# An antibody Fv against a RelE family toxin from Abiotrophia

The target, a type II toxin-antitoxin system RelE family toxin: MRQIQYSKDAFKFLKKQSKQDSARIISAIERKLPDEDDGPLIGHPPFRKLRVGNFRVIYVNNDVIEIVNIGNRGEIYRRIP

The starting heavy-chain and light-chain variable domains: VH: QVQLVQSGAEVKKPGSSVKVSCKASGGTFGISAASWVRQAPGQGLEWMGWILIFIDLINYAQKFQGRVIITADESSNTAYMELNSLKSEDTAVYYCAKPDLNGEWWDIRELASRLEIWGQGTMVTVSS VL: DIVLTQTPLSLPVSLGDQASISCRSSQSVVYSNGEQYLHWYLQKPGQSPKLLIYKVSNRFSGVPDRFSGSGSGTDFTLKISRVEAEDLGVYFCSQLDYSLTVTFGAGTKLELK

Here is the predicted structure of the unmutated complex.
């Protein structure tokens, strides 16, 4: 059982979204991870993904759940560290 | 190193509104929250709500939903709490508080609940 | 909402005594991430509250090691191994639930006999 932590880049993305979209993304992260995700980010271990509508959450499942970045569906590969 | 400085005491009539300010001094809010907690004379602590200032995400206690407005102005490092339709039972000291979590990673639940830095409190008296 | 019940409401002590304060929640405070966001505060007379213990058992910076927190699920305890005059005041527990709402216990007043 693990703590969920957000990077500065994840928060920068959330800042750019509407309040409703930010709330929906955070709710999905806090309710679903790590048990209900959308699998590994293909070709980019150790990253995993969670889909929230047109948004994609990139995370790593370590001792803590690290929310590395968040992006739109078409932009997700540009947000990989 | 950061201090929270609140606006001065206020005396209000029932049915009016009050807006309390909470300014971060000696730094900025940064990636942080401002939480509002009140304490009626001789009573315990009562949470009113918080705002995640960086992303402007707000949560209110159900008791205050519809009467309270929590806002922040990131450029002035100031958070605000406005309470409308005041009643005598709203007589209390109103505190703002925040976490002081630094680093590269933040837990939203710690931001919303871990009240490390407290303002001095603002006495609001509601009397006819 | 989760209700936090503190016992006792008043705890008379002599300086040097051990003290033990209970906080019980109406529901488990363990949520999907496995953490327990249960915190303890001390409010000295005429002062703002101060954080003592965060997430059940972690002492906040500058808090003496005579303070310890423990518990899990619904039952939590704050212990003071040897009460000093500066420890007198009202102790509050708080919790954060999965909907990100906060509640406080009613407080326990630690006072001299």
């Amino acid at each position: 059982m693990r703590q969920i932590q957000y990077s500065k880049d994840a928060f920068k993305f959330l800042k750019k979204q509407s309040k409703q979209d930010s709330a929906r993304i955070i709710s999905a992260i806090e309710r679903k991870l790590p048990d209900e995700d959308d699998g590994p980010l293909i070709g980019h271990p150790p990253f995993r993904k969670l889909r929230v509508g047109n948004f994609r959450v990139i995370y790593v499942n370590n001792d803590v759940i690290e929310i590395v970045n968040i992006g739109n569906r078409g932009e997700i590969y540009r947000r990989i560290p | 190193q950061v201090q929270l400085v609140q606006s001065g005491a206020e005396v209000k009539k029932p049915g009016s509104s009050v807006k309390v300010s909470c300014k971060a001094s000696g730094g900025t809010f940064g990636i942080s929250a401002a939480s509002w907690v009140r304490q009626a004379p001789g009573q315990g602590l009562e949470w009113m709500g918080w705002i995640l200032i960086f992303i402007d995400l707000i949560n209110y206690a159900q008791k205050f939903q519809g009467r309270v407005i929590i806002t922040a102005d990131e450029s002035s490092n100031t958070a605000y709490m406005e309470l409308n339709s005041l009643k005598s039972e709203d007589t209390a000291v109103y505190y703002c508080a925040k976490p002081d979590l630094n680093g590269e990673w933040w837990d939203i639940r710690e931001l919303a609940s871990r009240l490390e830095i407290w303002g001095q409190g603002t006495m609001v008296t509601v009397s006819s | 909402d989760i209700v936090l019940t503190q016992t006792p409401l008043s705890l008379p002590v002599s300086l040097g005594d051990q003290a033990s304060i209970s906080c019980r929640s109406s529901q488990s405070v363990v949520y999907s991430n496995g953490e327990q966001y249960l915190h303890w505060y001390l409010q000295k007379p005429g002062q703002s509250p101060k954080l003592l213990i965060y997430k059940v058992s972690n002492r906040f910076s500058g808090v003496p090691d005579r303070f310890s927190g423990s518990g899990s699920g619904t039952d939590f305890t704050l212990k003071i191994s040897r009460v000093e005059a500066e420890d007198l005041g009202v102790y509050f527990c708080s919790q954060l639930d999965y909907s990100l709402t906060v509640t406080f216990g009613a407080g326990t007043k630690l006072e001299l006999k």

In the starting model, CDR-H3 lay along the target strand around Y6 and reached the helical residues F11, I26 and E30. CDR-H2 covered the helical surface from F11 to A23, while CDR-L1 met target R2 and Q3. Residues are numbered sequentially along each chain, not by an antibody scheme. Every structure and binding effect described here is a computational prediction, not a measurement.

## CDR-H2 and the light-chain loops

The first variant paired heavy-chain F54E with light-chain E35T. The phenylalanine had rested against target F11, K12 and K15, and the glutamate against Q3. Predicted affinity hardly moved, so the starting design remained the incumbent. E54 only grazed K15 and heavy-chain I31 lost target K8, while T35 hydrogen-bonded to Q3. Either these contacts mattered little or the changes offset each other.

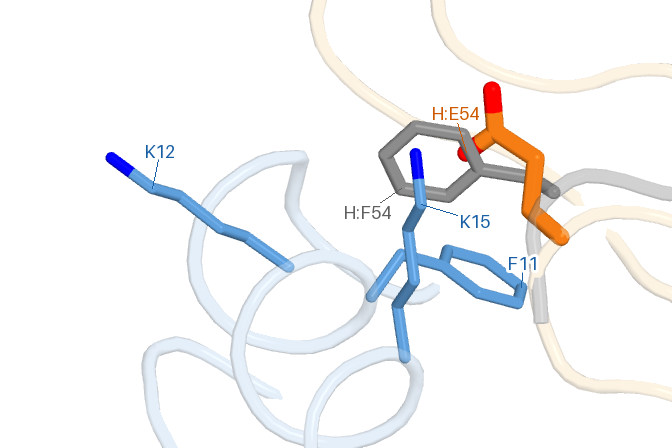
Heavy-chain F54E beside target F11, K12 and K15, with the old side chain gray, the new one orange and target residues blue. Dashes in these pictures mark polar contacts in a single prediction; a bond that most other predictions lack is treated as absent in the text.

Light-chain Y37F and L96V came next. Y37 had just brushed target Q3, and L96 had no lasting target contact. This variant was expected to be a much stronger binder and became the incumbent. Neither position gained contacts, but the interface shifted: heavy-chain L57 reached target I26, heavy-chain W105 reached I67 and light-chain Y31 reached R2, while heavy-chain F54 and I108 lost some packing. The loops may have settled differently, though neither replacement can be credited alone.

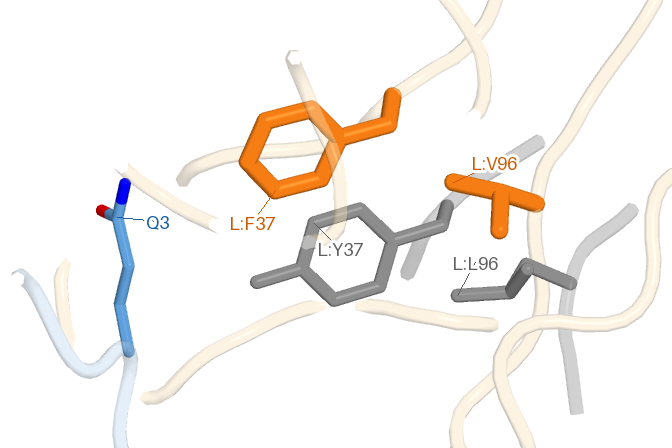
Light-chain Y37F and L96V, shown with target Q3.

## CDR-H3 and the neighbouring light chain

Heavy-chain W106D replaced a tryptophan that lay against target S7, K8 and F11 and made a main-chain hydrogen bond with Y6. The predicted effect was strongly negative, and the incumbent stayed. The complex could no longer be modelled reliably. A short, charged side chain probably could not cover F11 and the aliphatic stem of K8 as the ring had.

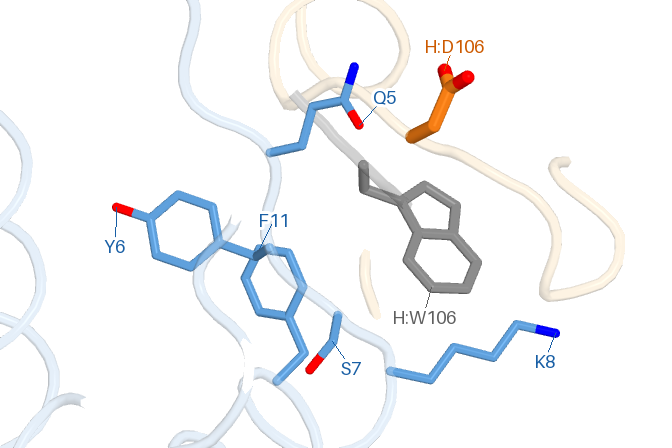
Heavy-chain W106D with target Q5, Y6, S7, K8 and F11.

Heavy-chain W106G removed the same side chain from that patch altogether. This was predicted to impair binding severely and was dropped. Again no dependable binding position emerged. Since glycine adds no charge, loss of the ring was the likely common cause, perhaps compounded by a more flexible backbone.

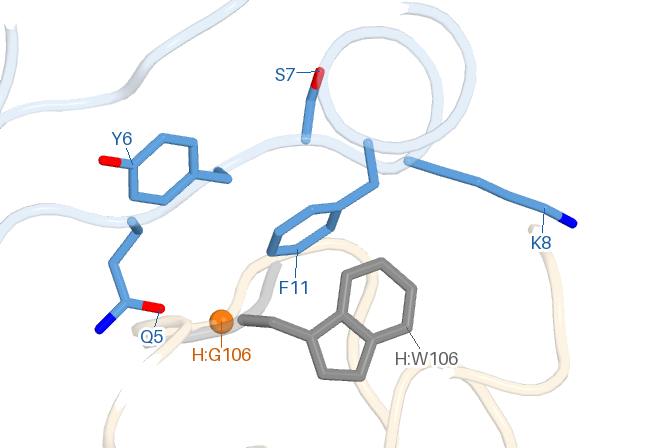
Heavy-chain W106G with target Q5, Y6, S7, K8 and F11.

In CDR-L3, light-chain Y98F took the hydroxyl off a ring that sat against target M1. Predicted affinity rose, making this the new incumbent. F98 kept the M1 contact, although heavy-chain W105 lost its contact with target I67. A wholly nonpolar ring plausibly suited methionine better, but the contacts alone did not explain the gain.

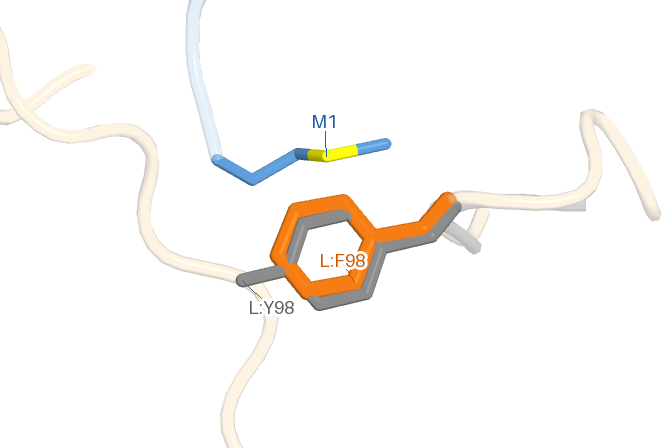
Light-chain Y98F beside target M1.

Heavy-chain R109N and L111F were made together. In the incumbent, R109 formed a salt bridge with target E30 and a hydrogen bond to the I4 backbone, and L111 touched F11. The pair was predicted to be very damaging and was set aside. F111 still met F11, but N109 held nothing steadily, and the CDR-H2 contacts rearranged. Asparagine lacks arginine's reach and charge, a likely cause, though the larger ring at 111 may have contributed.

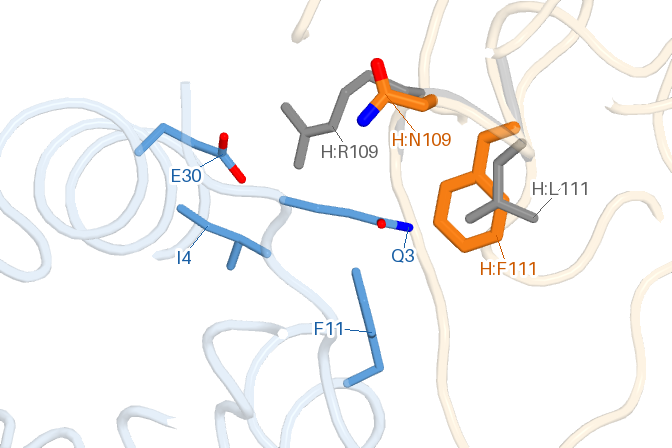
Heavy-chain R109N and L111F with target Q3, I4, F11 and E30.

Another variant combined heavy-chain I108F with light-chain F37T, at residues that had leaned on target Y6 and Q3 respectively. It was expected to be a weaker binder and was not kept. F108 spread across Y6, F11 and I26, but T37 let go of Q3 and heavy-chain L57 lost target A23 and I26. The new ring may have crowded CDR-H2, or the light chain may have needed its own ring at 37.

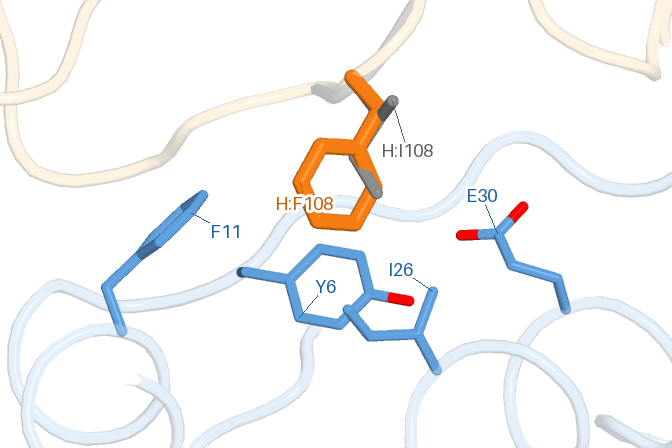
Heavy-chain I108F among target Y6, F11, I26 and E30.

Heavy-chain L111P and light-chain F98Q changed residues in contact with target F11 and M1, respectively. Predicted affinity fell sharply, leaving the incumbent in place. The Fv could not be placed on the target with any certainty. Proline could have distorted CDR-H3, and glutamine offered methionine a polar partner, but the two effects could not be separated.

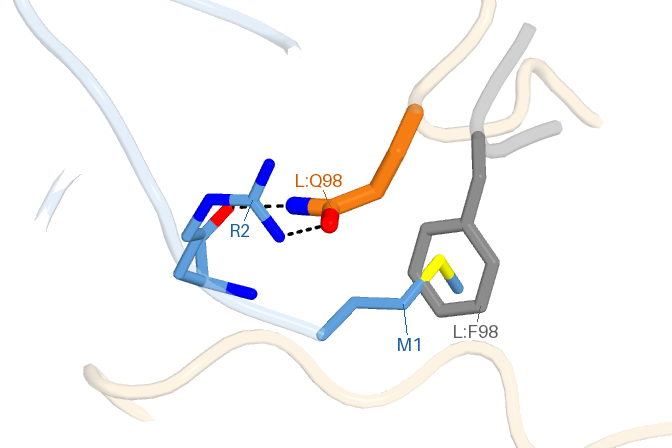
Light-chain F98Q with target M1 and R2.

Heavy-chain W106Y returned to the tryptophan against target S7, K8 and F11. The replacement was predicted to be advantageous and was carried forward. Tyrosine gave up S7 but kept K8, F11 and the main-chain bond to Y6, and heavy-chain E104 gained a backbone hydrogen bond with target K8. Taken with aspartate and glycine, this suggested that the position needed an aromatic ring, and that a smaller one let the loop sit closer.

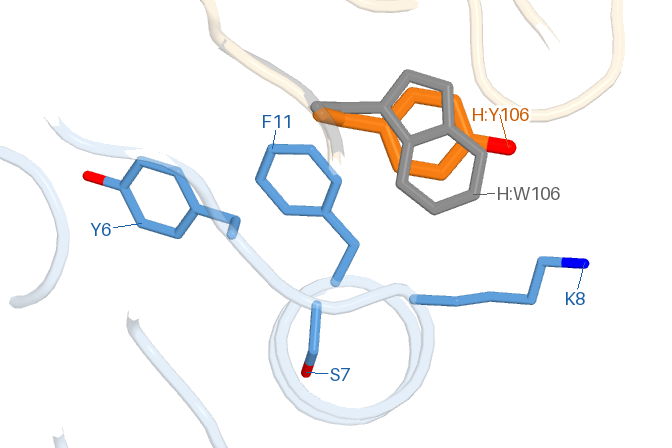
Heavy-chain W106Y with target Y6, S7, K8 and F11.

## The target's strands and adjoining helices

Heavy-chain W105S was combined with light-chain E35T. W105 spanned target Q5, Y6 and S7 and, in this incumbent, E66, I67 and V68 on another strand; light-chain E35 only skimmed Q3. The pair was predicted to impair binding greatly and was discarded. S105 was left with a hydrogen bond to Q5, while T35 bonded to and nestled against Q3. These polar contacts apparently could not make up for the broad indole surface.

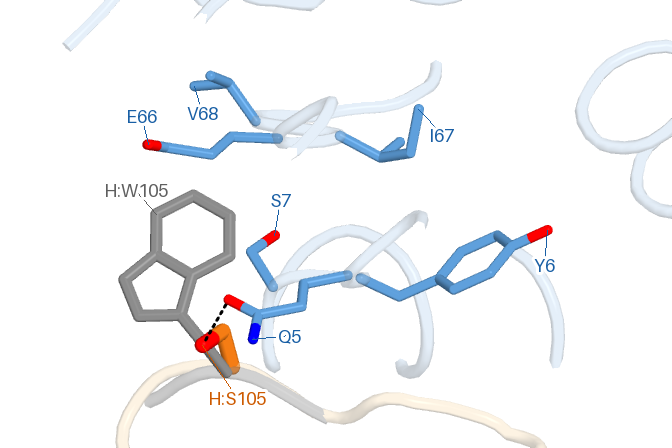
Heavy-chain W105S, from the variant with light-chain E35T, facing target Q5, Y6, S7, E66, I67 and V68.

Heavy-chain W105S was then made alone, removing the same cover from both strands. Predicted affinity dropped steeply, and the incumbent held. Serine again offered just the hydrogen bond to target Q5. This replacement was therefore enough to account for the previous result, most likely by leaving the strand face exposed.

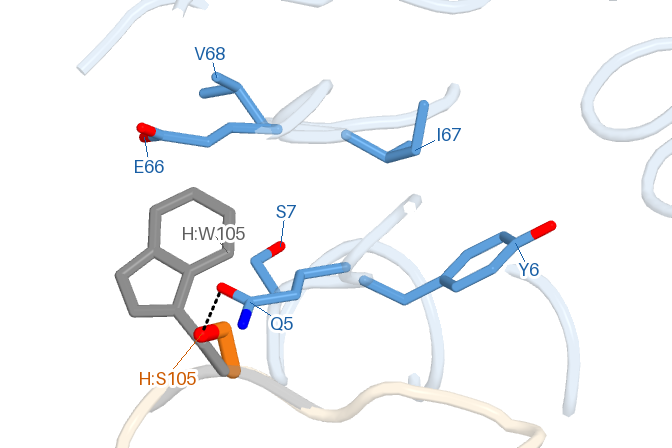
Heavy-chain W105S alone, with target Q5, Y6, S7, E66, I67 and V68.

Heavy-chain L57T, at a CDR-H2 leucine touching target I26, was next paired with heavy-chain W105S on the strand face. The predicted effect was heavily negative, and neither was retained. The model gave no trustworthy arrangement of the complex. With W105 already gone, little could be concluded about threonine at 57, except that it offered no rescue.

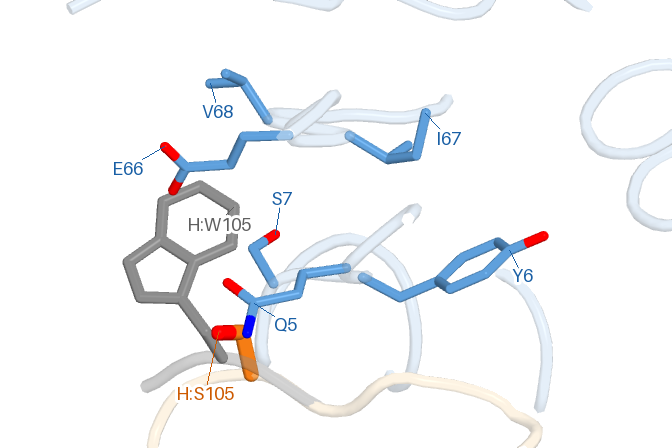
Heavy-chain W105S, from the variant with heavy-chain L57T, near target Q5, Y6, S7, E66, I67 and V68.

Heavy-chain R109L put a hydrophobic side chain where arginine had linked target E30 and the I4 backbone. This variant was expected to be a far weaker binder and was passed over. Leucine found no stable partner, although heavy-chain I55 picked up target I26. As with asparagine, both polar links vanished, suggesting that this position needed a long, positively charged hydrogen-bond donor.

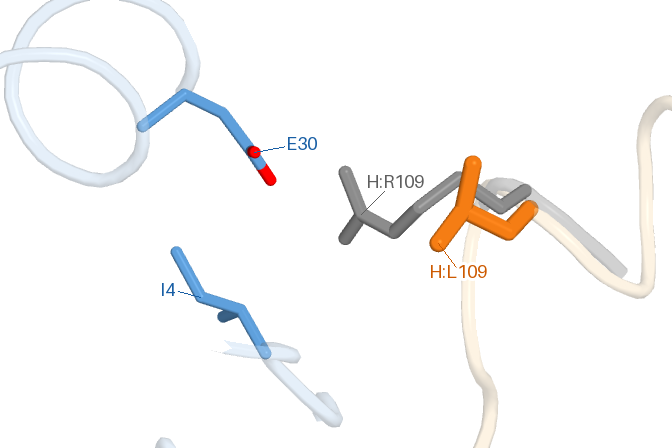
Heavy-chain R109L with target I4 and E30.

## Along the target from Q3 to K8

Light-chain E35T was made by itself, at the glutamate that lightly touched target Q3. It was predicted to be tolerated, with no clear gain, so the incumbent was unchanged. Threonine both hydrogen-bonded to Q3 and lay against it. A bond at this probably exposed edge may have been worth little more than the bonds to water it replaced.

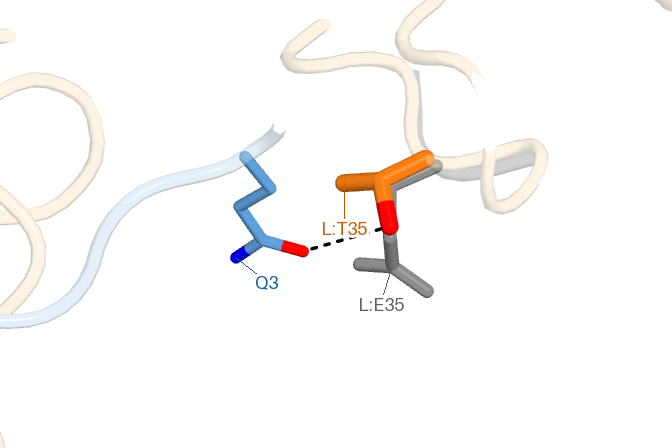
Light-chain E35T beside target Q3.

Light-chain N33D exchanged an amide that hydrogen-bonded to target Q3 for a carboxylate of similar size. The change was predicted to be severely damaging and was not adopted. No reliable bound structure remained to inspect. Aspartate cannot donate a side-chain hydrogen bond, and its charge may have been unwelcome near target D63.

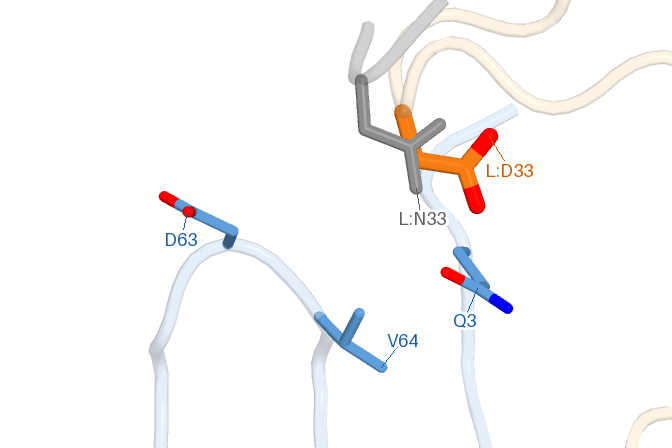
Light-chain N33D with target Q3, D63 and V64.

Heavy-chain W105S appeared next with light-chain L100G. The tryptophan had covered the strands from target Q5 to S7 and E66 to V68, whereas the leucine had no persistent target contact. Predicted affinity fell a long way, and the incumbent stood. S105 merely brushed Q5, Y6 and S7, and G100 engaged nothing. The missing indole was probably sufficient explanation, leaving the glycine's own effect unknown.

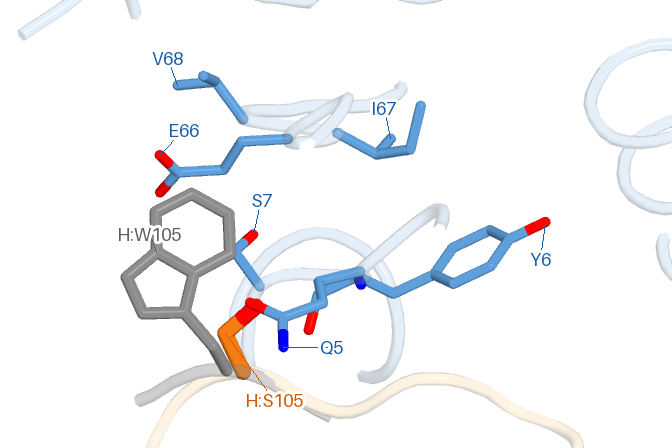
Heavy-chain W105S, from the variant with light-chain L100G, beside target Q5, Y6, S7, E66, I67 and V68.

Heavy-chain E104H altered the residue whose backbone hydrogen-bonded to that of target K8. The predicted effect was neutral, and glutamate stayed. Histidine made the same bond, which suggested that the main chain did the work here and the negative charge added little.

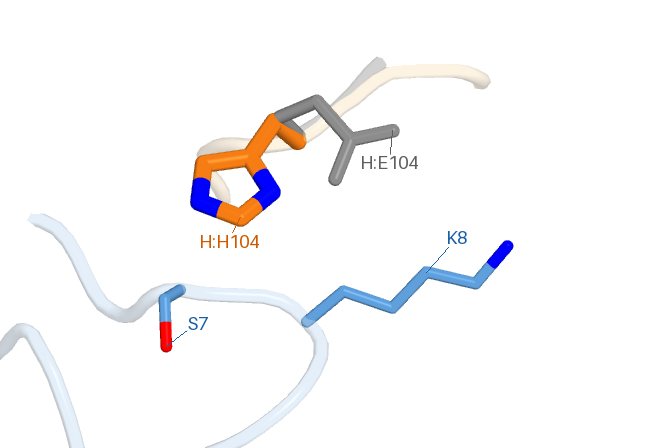
Heavy-chain E104H with target S7 and K8.

Heavy-chain L101E and D107S were introduced together. L101 had no regular contact with the target, and D107 hydrogen-bonded to Q3. They were predicted to impair binding substantially, and the incumbent was kept. S107 preserved the bond and E101 stayed clear of the target, but light-chain N33 lost its bond to Q3 and heavy-chain E74 switched from target K15 to K19. Either replacement might have disturbed the shape of CDR-H3; the local contacts did not explain the result.

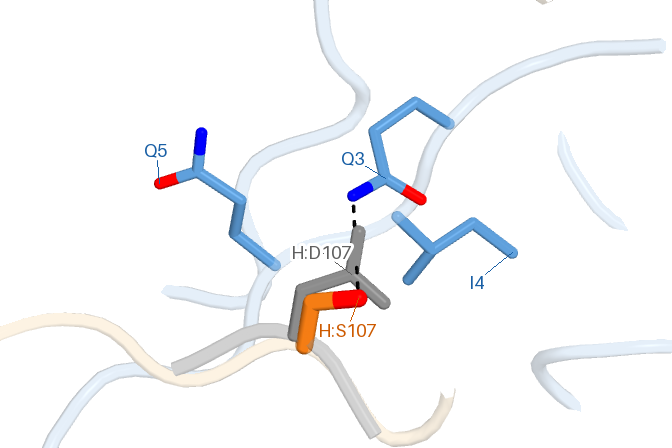
Heavy-chain D107S with target Q3, I4 and Q5.

## The whole interface

The best design carried heavy-chain W106Y and light-chain Y37F, L96V and Y98F. It was expected to be a much stronger binder than the start, and its interface was modelled with confidence.

Its sequence: VH: QVQLVQSGAEVKKPGSSVKVSCKASGGTFGISAASWVRQAPGQGLEWMGWILIFIDLINYAQKFQGRVIITADESSNTAYMELNSLKSEDTAVYYCAKPDLNGEWYDIRELASRLEIWGQGTMVTVSS VL: DIVLTQTPLSLPVSLGDQASISCRSSQSVVYSNGEQFLHWYLQKPGQSPKLLIYKVSNRFSGVPDRFSGSGSGTDFTLKISRVEAEDLGVYFCSQVDFSLTVTFGAGTKLELK

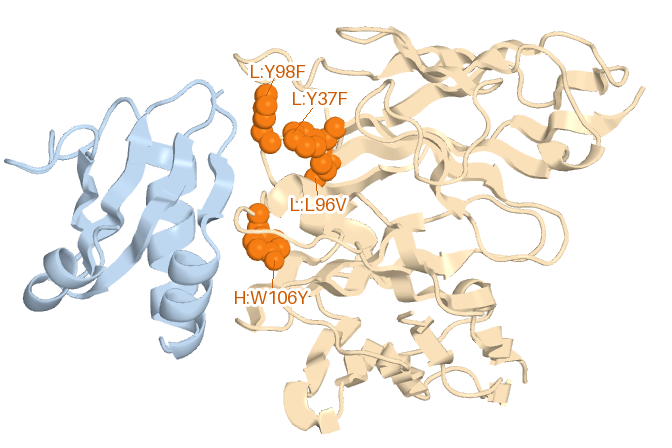
The final complex, with the target pale blue, the binder pale orange and side chains that differ from the start as orange spheres.

The predictions favored an interface carried by CDR-H3. They called for a broad side chain, tryptophan, at heavy-chain 105 across the target strands, and an aromatic at heavy-chain 106 against K8 and F11, preferably tyrosine. Heavy-chain 109 needed arginine's reach and charge to join target E30 and the I4 backbone. Main-chain bonds to target Y6 and K8 accompanied these side-chain contacts.

At the target's N-terminus, the predictions favored phenylalanine at light-chain 98 against M1 and a neutral amide at light-chain 33 beside Q3. Light-chain F37 and V96 were supported only as a pair. Light-chain 35 and heavy-chain 104 each accepted the alternative tried. CDR-H2 supplied hydrophobic cover for the helices, with heavy-chain D56 and E74 pairing with target K19 and K15, but its residues were never tested singly.

The changes to avoid were small side chains at heavy-chain 105 or 106, short uncharged ones at heavy-chain 109, and a negative charge at light-chain 33. Extra contacts alone were a poor guide to predicted affinity, and the gains all came from conservative replacements that kept the central contacts in place.